# Substitutions in a minibinder against FAD assembly factor SdhE

Target, SdhE from Candidatus Tenderia electrophaga: MSAEPDLNQATKSRLQWRCRRGMLELDLLLQPFVERRYDHLSAEEKQQFHALLDFQDQELLECLMLQKPPEDETLNDIIRKVRNTV

Starting binder, 91 residues: SPRSREELEREILRLIREALRALREFLENGDEDFLREFRRLYRRIVRIYRGNPGISEKFRNDVKILDMLLAAAEEKARELRRRRGRRRRRQ

A model of the two together, with the target as the first chain:
Amino acid sequence: MSAEPDLNQATKSRLQWRCRRGMLELDLLLQPFVERRYDHLSAEEKQQFHALLDFQDQELLECLMLQKPPEDETLNDIIRKVRNTV
Amino acid sequence: SPRSREELEREILRLIREALRALREFLENGDEDFLREFRRLYRRIVRIYRGNPGISEKFRNDVKILDMLLAAAEEKARELRRRRGRRRRRQ
């Protein structure tokens, strides 16, 4: 049994919806991250990931695939974690 | 003359941007000319990636994602060819 009660099924399902961006590039980065790494993030890291998901698709692609630094520097660490999922 | 690491990083990022654009065109319209362009750009990216250790470290996960994208694009191409083959058989 997962010892992560902070992420129930309804919350995970909403997160998966937000990660289905309709761009294959983003989906290949975000969906494995949610499946493999999200549950192990601290609460603060989870909030940073949610803030990252508020980006427009093109900006998110620039940060994740084209290494553009975000305006909000507090997001650098979560971006690095998403990029490094495999 | 040897290119600086910064020049190589700019080049590989430019190629990644162009590859992603070509891939999107292929996925949207099925035009295999864009898949051919994506493959060409992918090979150039990999050449830079493998030939430069500092680049290899910084771009490892980008290349892994491009590998996955290439596999998905090739599967899409096979699917499209099967659909076209079915239509020719009905003639």

The site combines helical target residues, including Leu24, Glu25, Leu28, Leu29, Met65 and Arg83, with the loop residues Leu66, Gln67 and Val86. The binder meets it with positions 13–27 of helix 1 and positions 58–69 of helix 3. All structures and binding changes are computed, not measured in the lab. Each round tests a binder substitution against the parent sequence, the best design up to that point.

## L20K

Binder Leu20 lies against target Glu25, Leu61 and Met65. L20K is predicted to impair binding. The binder shifts pose, with the lysine touching target Leu24 and forming a salt bridge to Glu25. That pairing apparently cannot replace nonpolar contact with Leu61 and Met65.

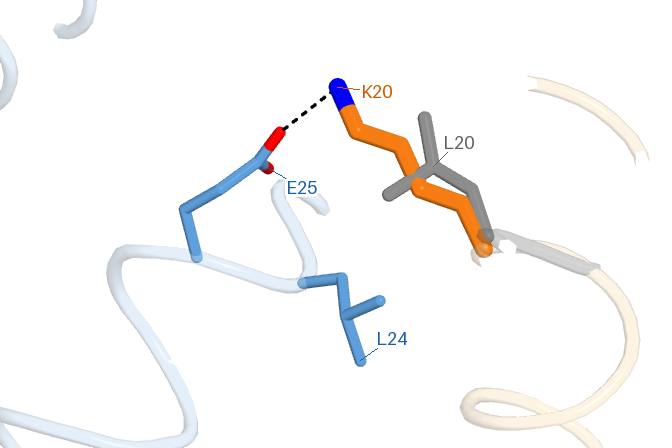
L20K near target Leu24 and Glu25, with the old binder overlaid on the new pose (old side chain gray, new orange, target residues blue). Only one of the repeated predictions is pictured each time, with dashes for its possible hydrogen bonds; the text follows the consensus of the predictions, so the two can differ.

## L20E

The same leucine, beside target Glu25, Leu61 and Met65, becomes glutamate. The variant's predicted grip loosens. Glu20 instead touches target Leu66 and hydrogen-bonds to Gln67, while binder Arg24 loses its salt bridge to Glu25. This largely nonpolar patch seems to suit neither charge.

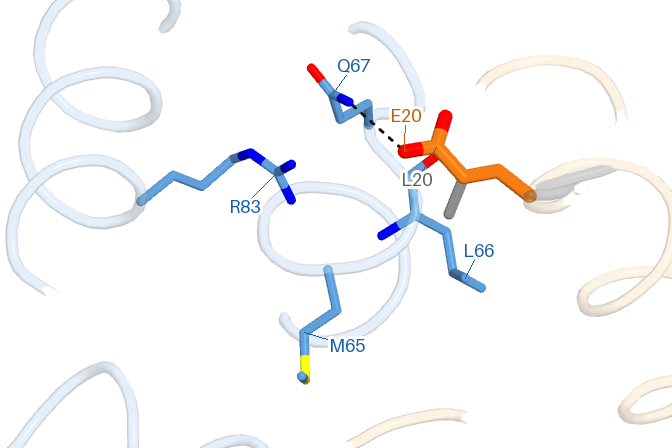
L20E with target Met65, Leu66, Gln67 and Arg83, the old binder overlaid on the new pose.

## R17S

Binder Arg17 forms a salt bridge with target Glu62 and touches Leu66. The R17S binder is predicted to be comparable to the parent sequence, which is retained. Serine keeps only the Leu66 contact, suggesting that the salt bridge contributes little.

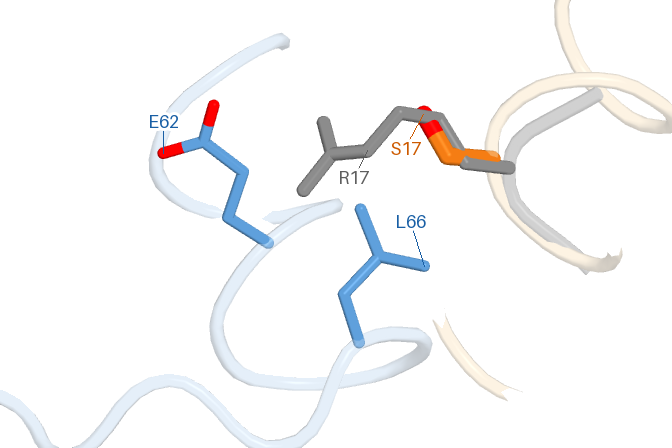
R17S with target Glu62 and Leu66.

## D62E

Binder Asp62 hydrogen-bonds to target Gln67 and forms a salt bridge with Arg83. With D62E, predicted affinity climbs sharply, and the variant becomes the parent sequence. Glutamate keeps these interactions and reaches target Met65, which binder Leu66 now also touches. The extra methylene plausibly improves packing while keeping the carboxylate within reach of its partners.

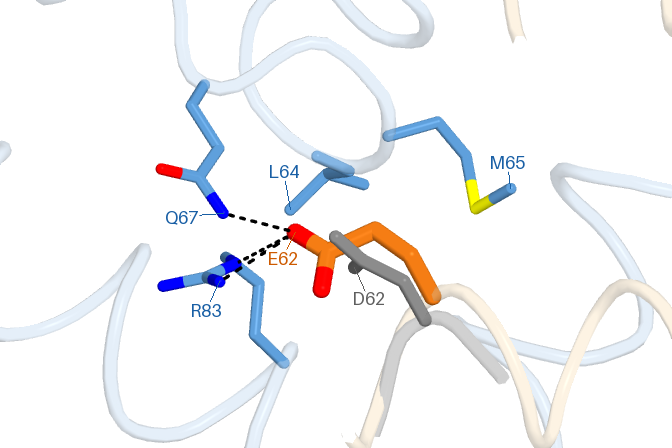
D62E with target Leu64, Met65, Gln67 and Arg83.

## F59M

Binder Phe59 rests against target Gln67. F59M is expected to weaken binding. Methionine only grazes Gln67, and although binder Leu13 gains contact there, Lys58 no longer nestles against it. A flexible chain may support this loop less well than a broad, rigid ring.

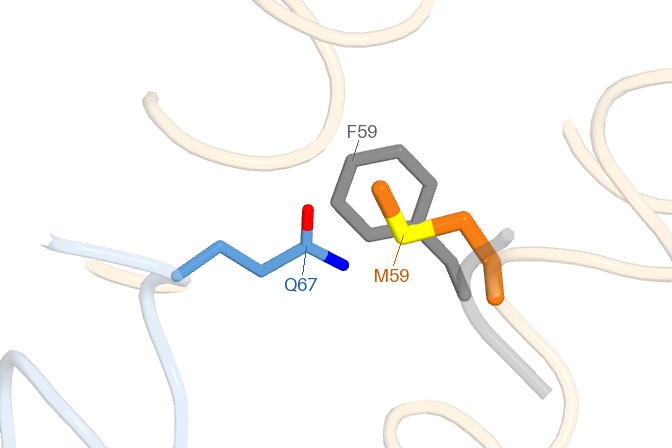
F59M with target Gln67.

## N61T

Binder Asn61 lies along target Arg83 and hydrogen-bonds to its backbone and to Asn84. N61T is predicted to improve binding and joins D62E in the parent sequence. Threonine trades the Asn84 bond for contact with target Val86 while keeping the Arg83 interactions. Binder Leu13 reaches Gln67 and the Lys58 backbone bonds to Arg83, though binder Leu66 leaves Met65. Threonine's hydroxyl and methyl likely suit this mixed polar and nonpolar spot.

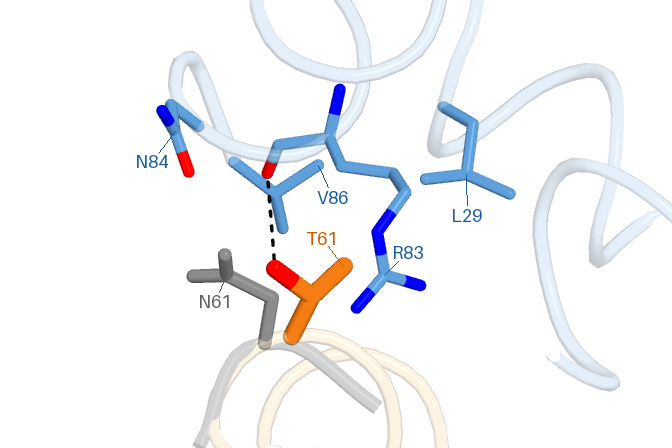
N61T with target Leu29, Arg83, Asn84 and Val86.

## L69K

Binder Leu69 sits against target Leu24, Glu25 and Leu28. With L69K, the modelled grip loosens greatly. Lysine forms a salt bridge with Glu25 but abandons the target leucines, and binder Leu20 loses target Leu61. As at position 20, covering nonpolar surface appears more valuable than pairing with Glu25.

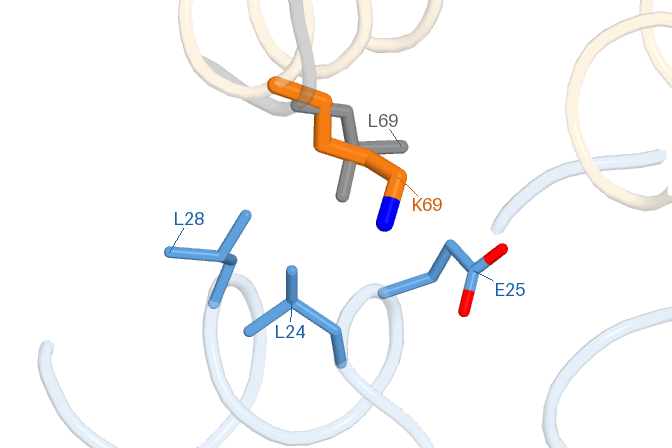
L69K with target Leu24, Glu25 and Leu28.

## K58S

Binder Lys58 touches target Gln67 and hydrogen-bonds through its own backbone to Gln67 and Arg83. The K58S binder is predicted to match the parent sequence, which stays unchanged. Serine keeps only the backbone bond to Gln67, so the lysine side chain and the Arg83 bond seem dispensable.

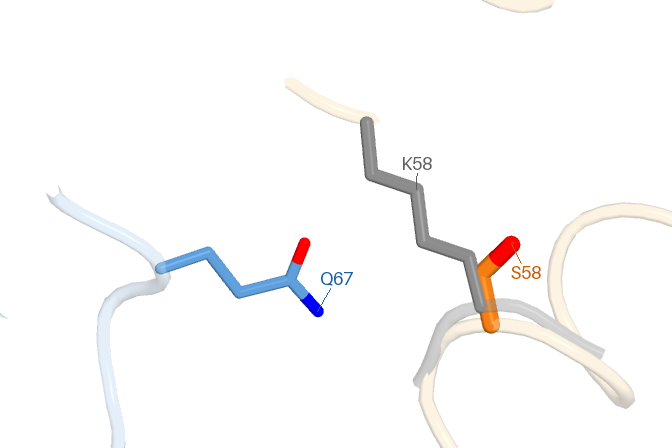
K58S with target Gln67.

## E62Q

Binder Glu62 touches target Met65, hydrogen-bonds to Gln67 and pairs with Arg83. E62Q makes predicted affinity fall steeply. Glutamine still touches Met65 and bonds to its backbone, but loses the Gln67 bond and the salt bridge. Binder Leu13 also leaves Gln67, and Lys58 releases Arg83. Because glutamine and glutamate are similar in size, the missing charge is the likely cause.

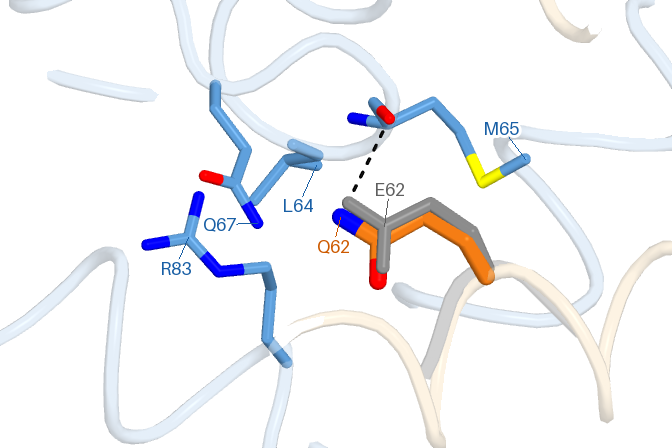
E62Q with target Leu64, Met65, Gln67 and Arg83.

## F59N

Binder Phe59, whose ring meets target Gln67, becomes asparagine. Binding is expected to be weaker. Asn59 hydrogen-bonds to Gln67, but binder Lys58 loses its hold on that residue, and contacts around target Met65 rearrange. Together with F59M, this suggests that the ring's broad surface is hard to replace, even with a hydrogen bond.

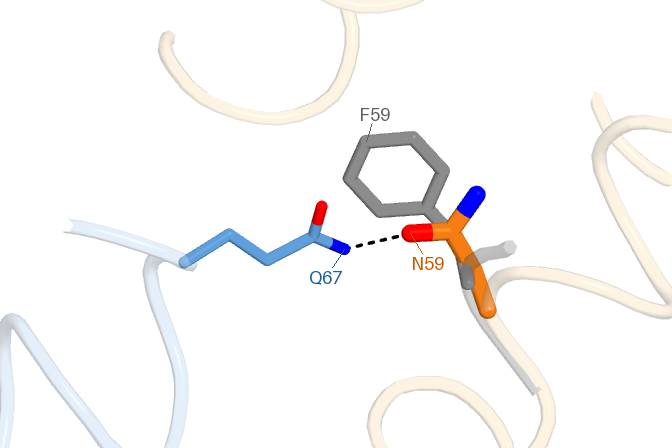
F59N with target Gln67.

## K58Q

Binder Lys58, which touches target Gln67 and makes backbone bonds to Gln67 and Arg83, becomes glutamine. K58Q is predicted to make no difference to binding and is not carried forward. Glutamine adds a side-chain hydrogen bond to Gln67 and loses the Arg83 bond. Lysine, serine and glutamine all keep the backbone bond to Gln67, which may explain the tolerance.

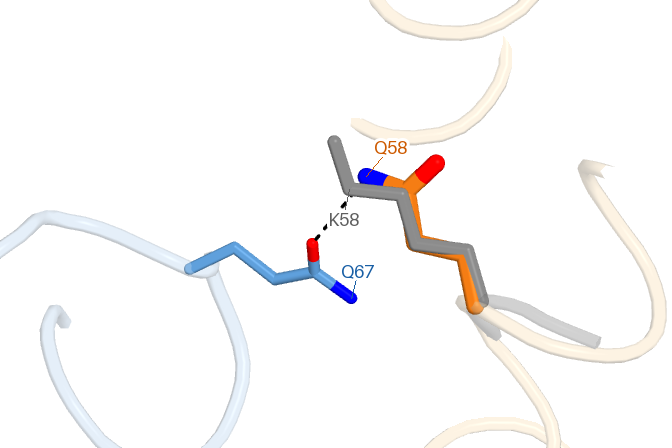
K58Q with target Gln67.

## I65L

Binder Ile65 sits among target Leu28, Leu29, Met65 and Val86. The predicted grip of the I65L variant is much looser. Leucine keeps the other neighbors but loses Val86, and binder Lys58 releases Arg83. These small contact changes do not fully explain so large an effect. Moving the branch away from the beta carbon may spoil the fit.

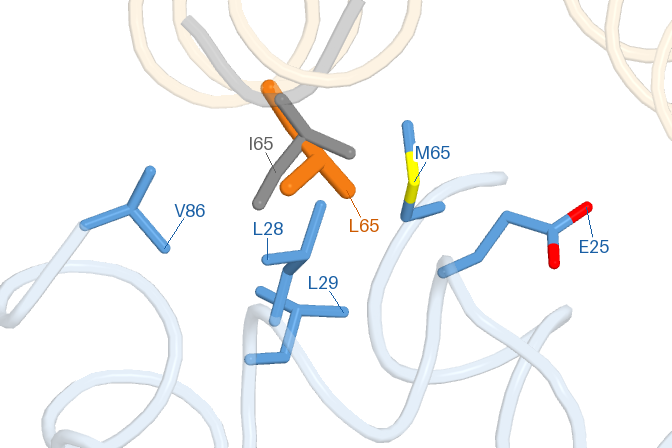
I65L with target Glu25, Leu28, Leu29, Met65 and Val86.

## I16A

Binder Ile16 leans on target Leu66. The I16A binder is predicted to be weaker than the parent sequence. Alanine scarcely reaches Leu66, and neighboring contacts shift, with binder Leu20 leaving target Met65 and binder Leu66 meeting it. Nonpolar bulk here probably helps seat helix 1 against the target loop.

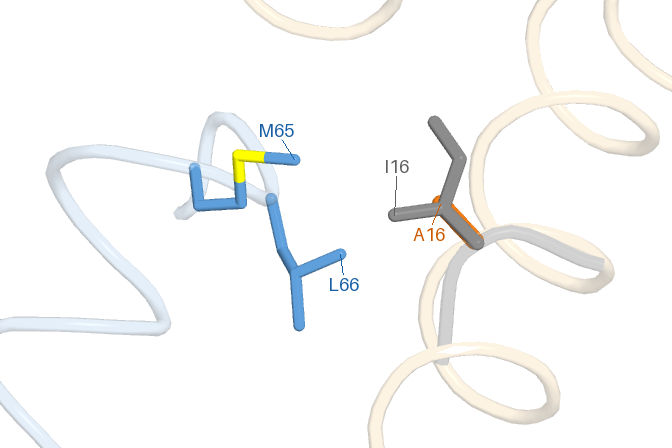
I16A with target Met65 and Leu66.

## K64E

Binder Lys64 touches target Val86, the last residue of the chain, and hydrogen-bonds to its backbone. With K64E, predicted affinity is preserved, and the parent sequence stands. Glutamate loses the bond and only brushes Val86. Tolerance of a charge reversal suggests that this position matters little.

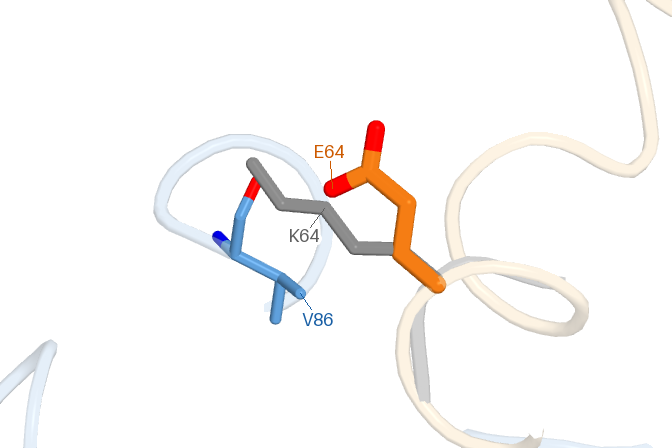
K64E with target Val86.

## T61L

Binder Thr61 touches target Arg83 and Val86 and hydrogen-bonds to the Arg83 backbone. Weaker binding is expected with T61L. Leucine keeps these neighbors and adds target Leu29, but its side chain cannot hydrogen-bond. Binder Leu13 also leaves Gln67, and Lys58 releases Arg83. Added nonpolar surface apparently does not make up for threonine's hydroxyl and compact shape.

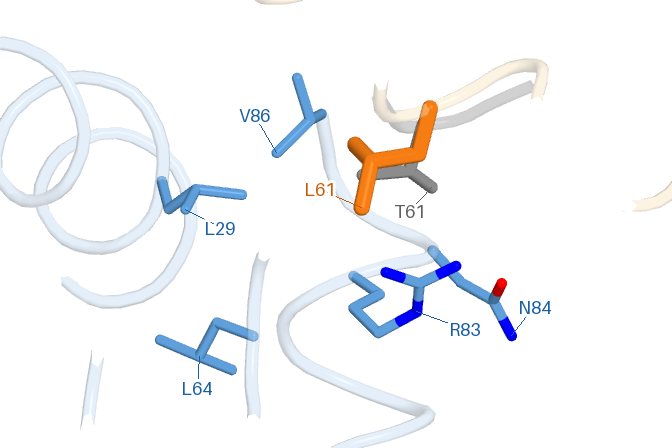
T61L with target Leu29, Leu64, Arg83, Asn84 and Val86.

## I65V

Binder Ile65, surrounded by target Leu28, Leu29, Met65 and Val86, becomes valine. I65V leaves predicted binding about the same and is not adopted. Valine loses Leu28 but, unlike leucine, keeps Val86. Isoleucine and valine both branch at the beta carbon, so shape appears to matter more than volume here.

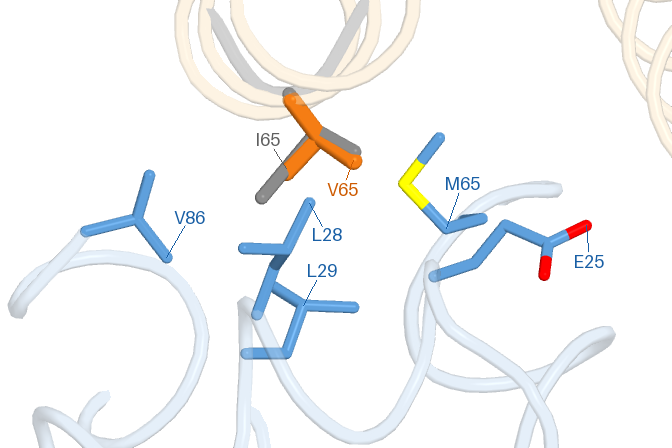
I65V with target Glu25, Leu28, Leu29, Met65 and Val86.

## Final design and the target's preferences

The best design is N61T/D62E, with a confidently modelled interface and much stronger predicted binding than the starting binder.

Final sequence: SPRSREELEREILRLIREALRALREFLENGDEDFLREFRRLYRRIVRIYRGNPGISEKFRTEVKILDMLLAAAEEKARELRRRRGRRRRRQ

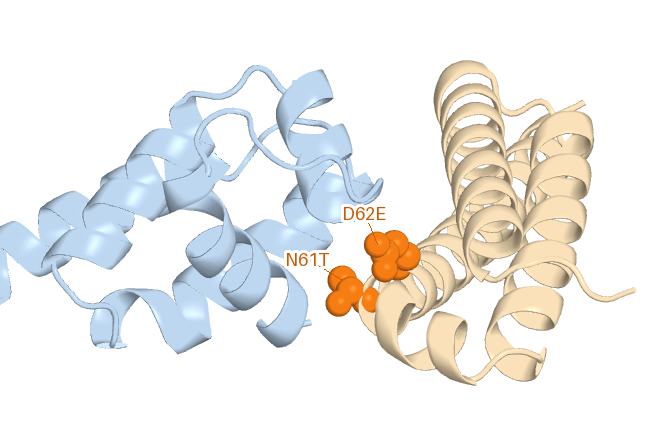
The final complex, with the target in pale blue, the binder in pale orange and the N61T/D62E side chains as orange spheres.

The predictions favor a nonpolar core bordered by well-placed polar groups. The core calls for leucine at binder positions 20 and 69, facing target Leu61 and Met65 and target Leu24 and Leu28, respectively. It also calls for beta-branched isoleucine or valine at 65, against target Leu29, Met65 and Val86. The target's Leu66–Gln67 loop favors nonpolar bulk at binder position 16 and phenylalanine at 59.

Near target Arg83, the favored binder residues are glutamate at 62, which combines charge with reach, and threonine at 61, which combines a backbone-binding hydroxyl with contact to Val86. Binder positions 17, 58 and 64 tolerate the changes tested.

The predictions argue against trading core leucines for charged residues, even to pair with target Glu25. They also disfavor neutralizing binder position 62, shrinking 16, removing the ring at 59, and placing leucine at 61 or 65.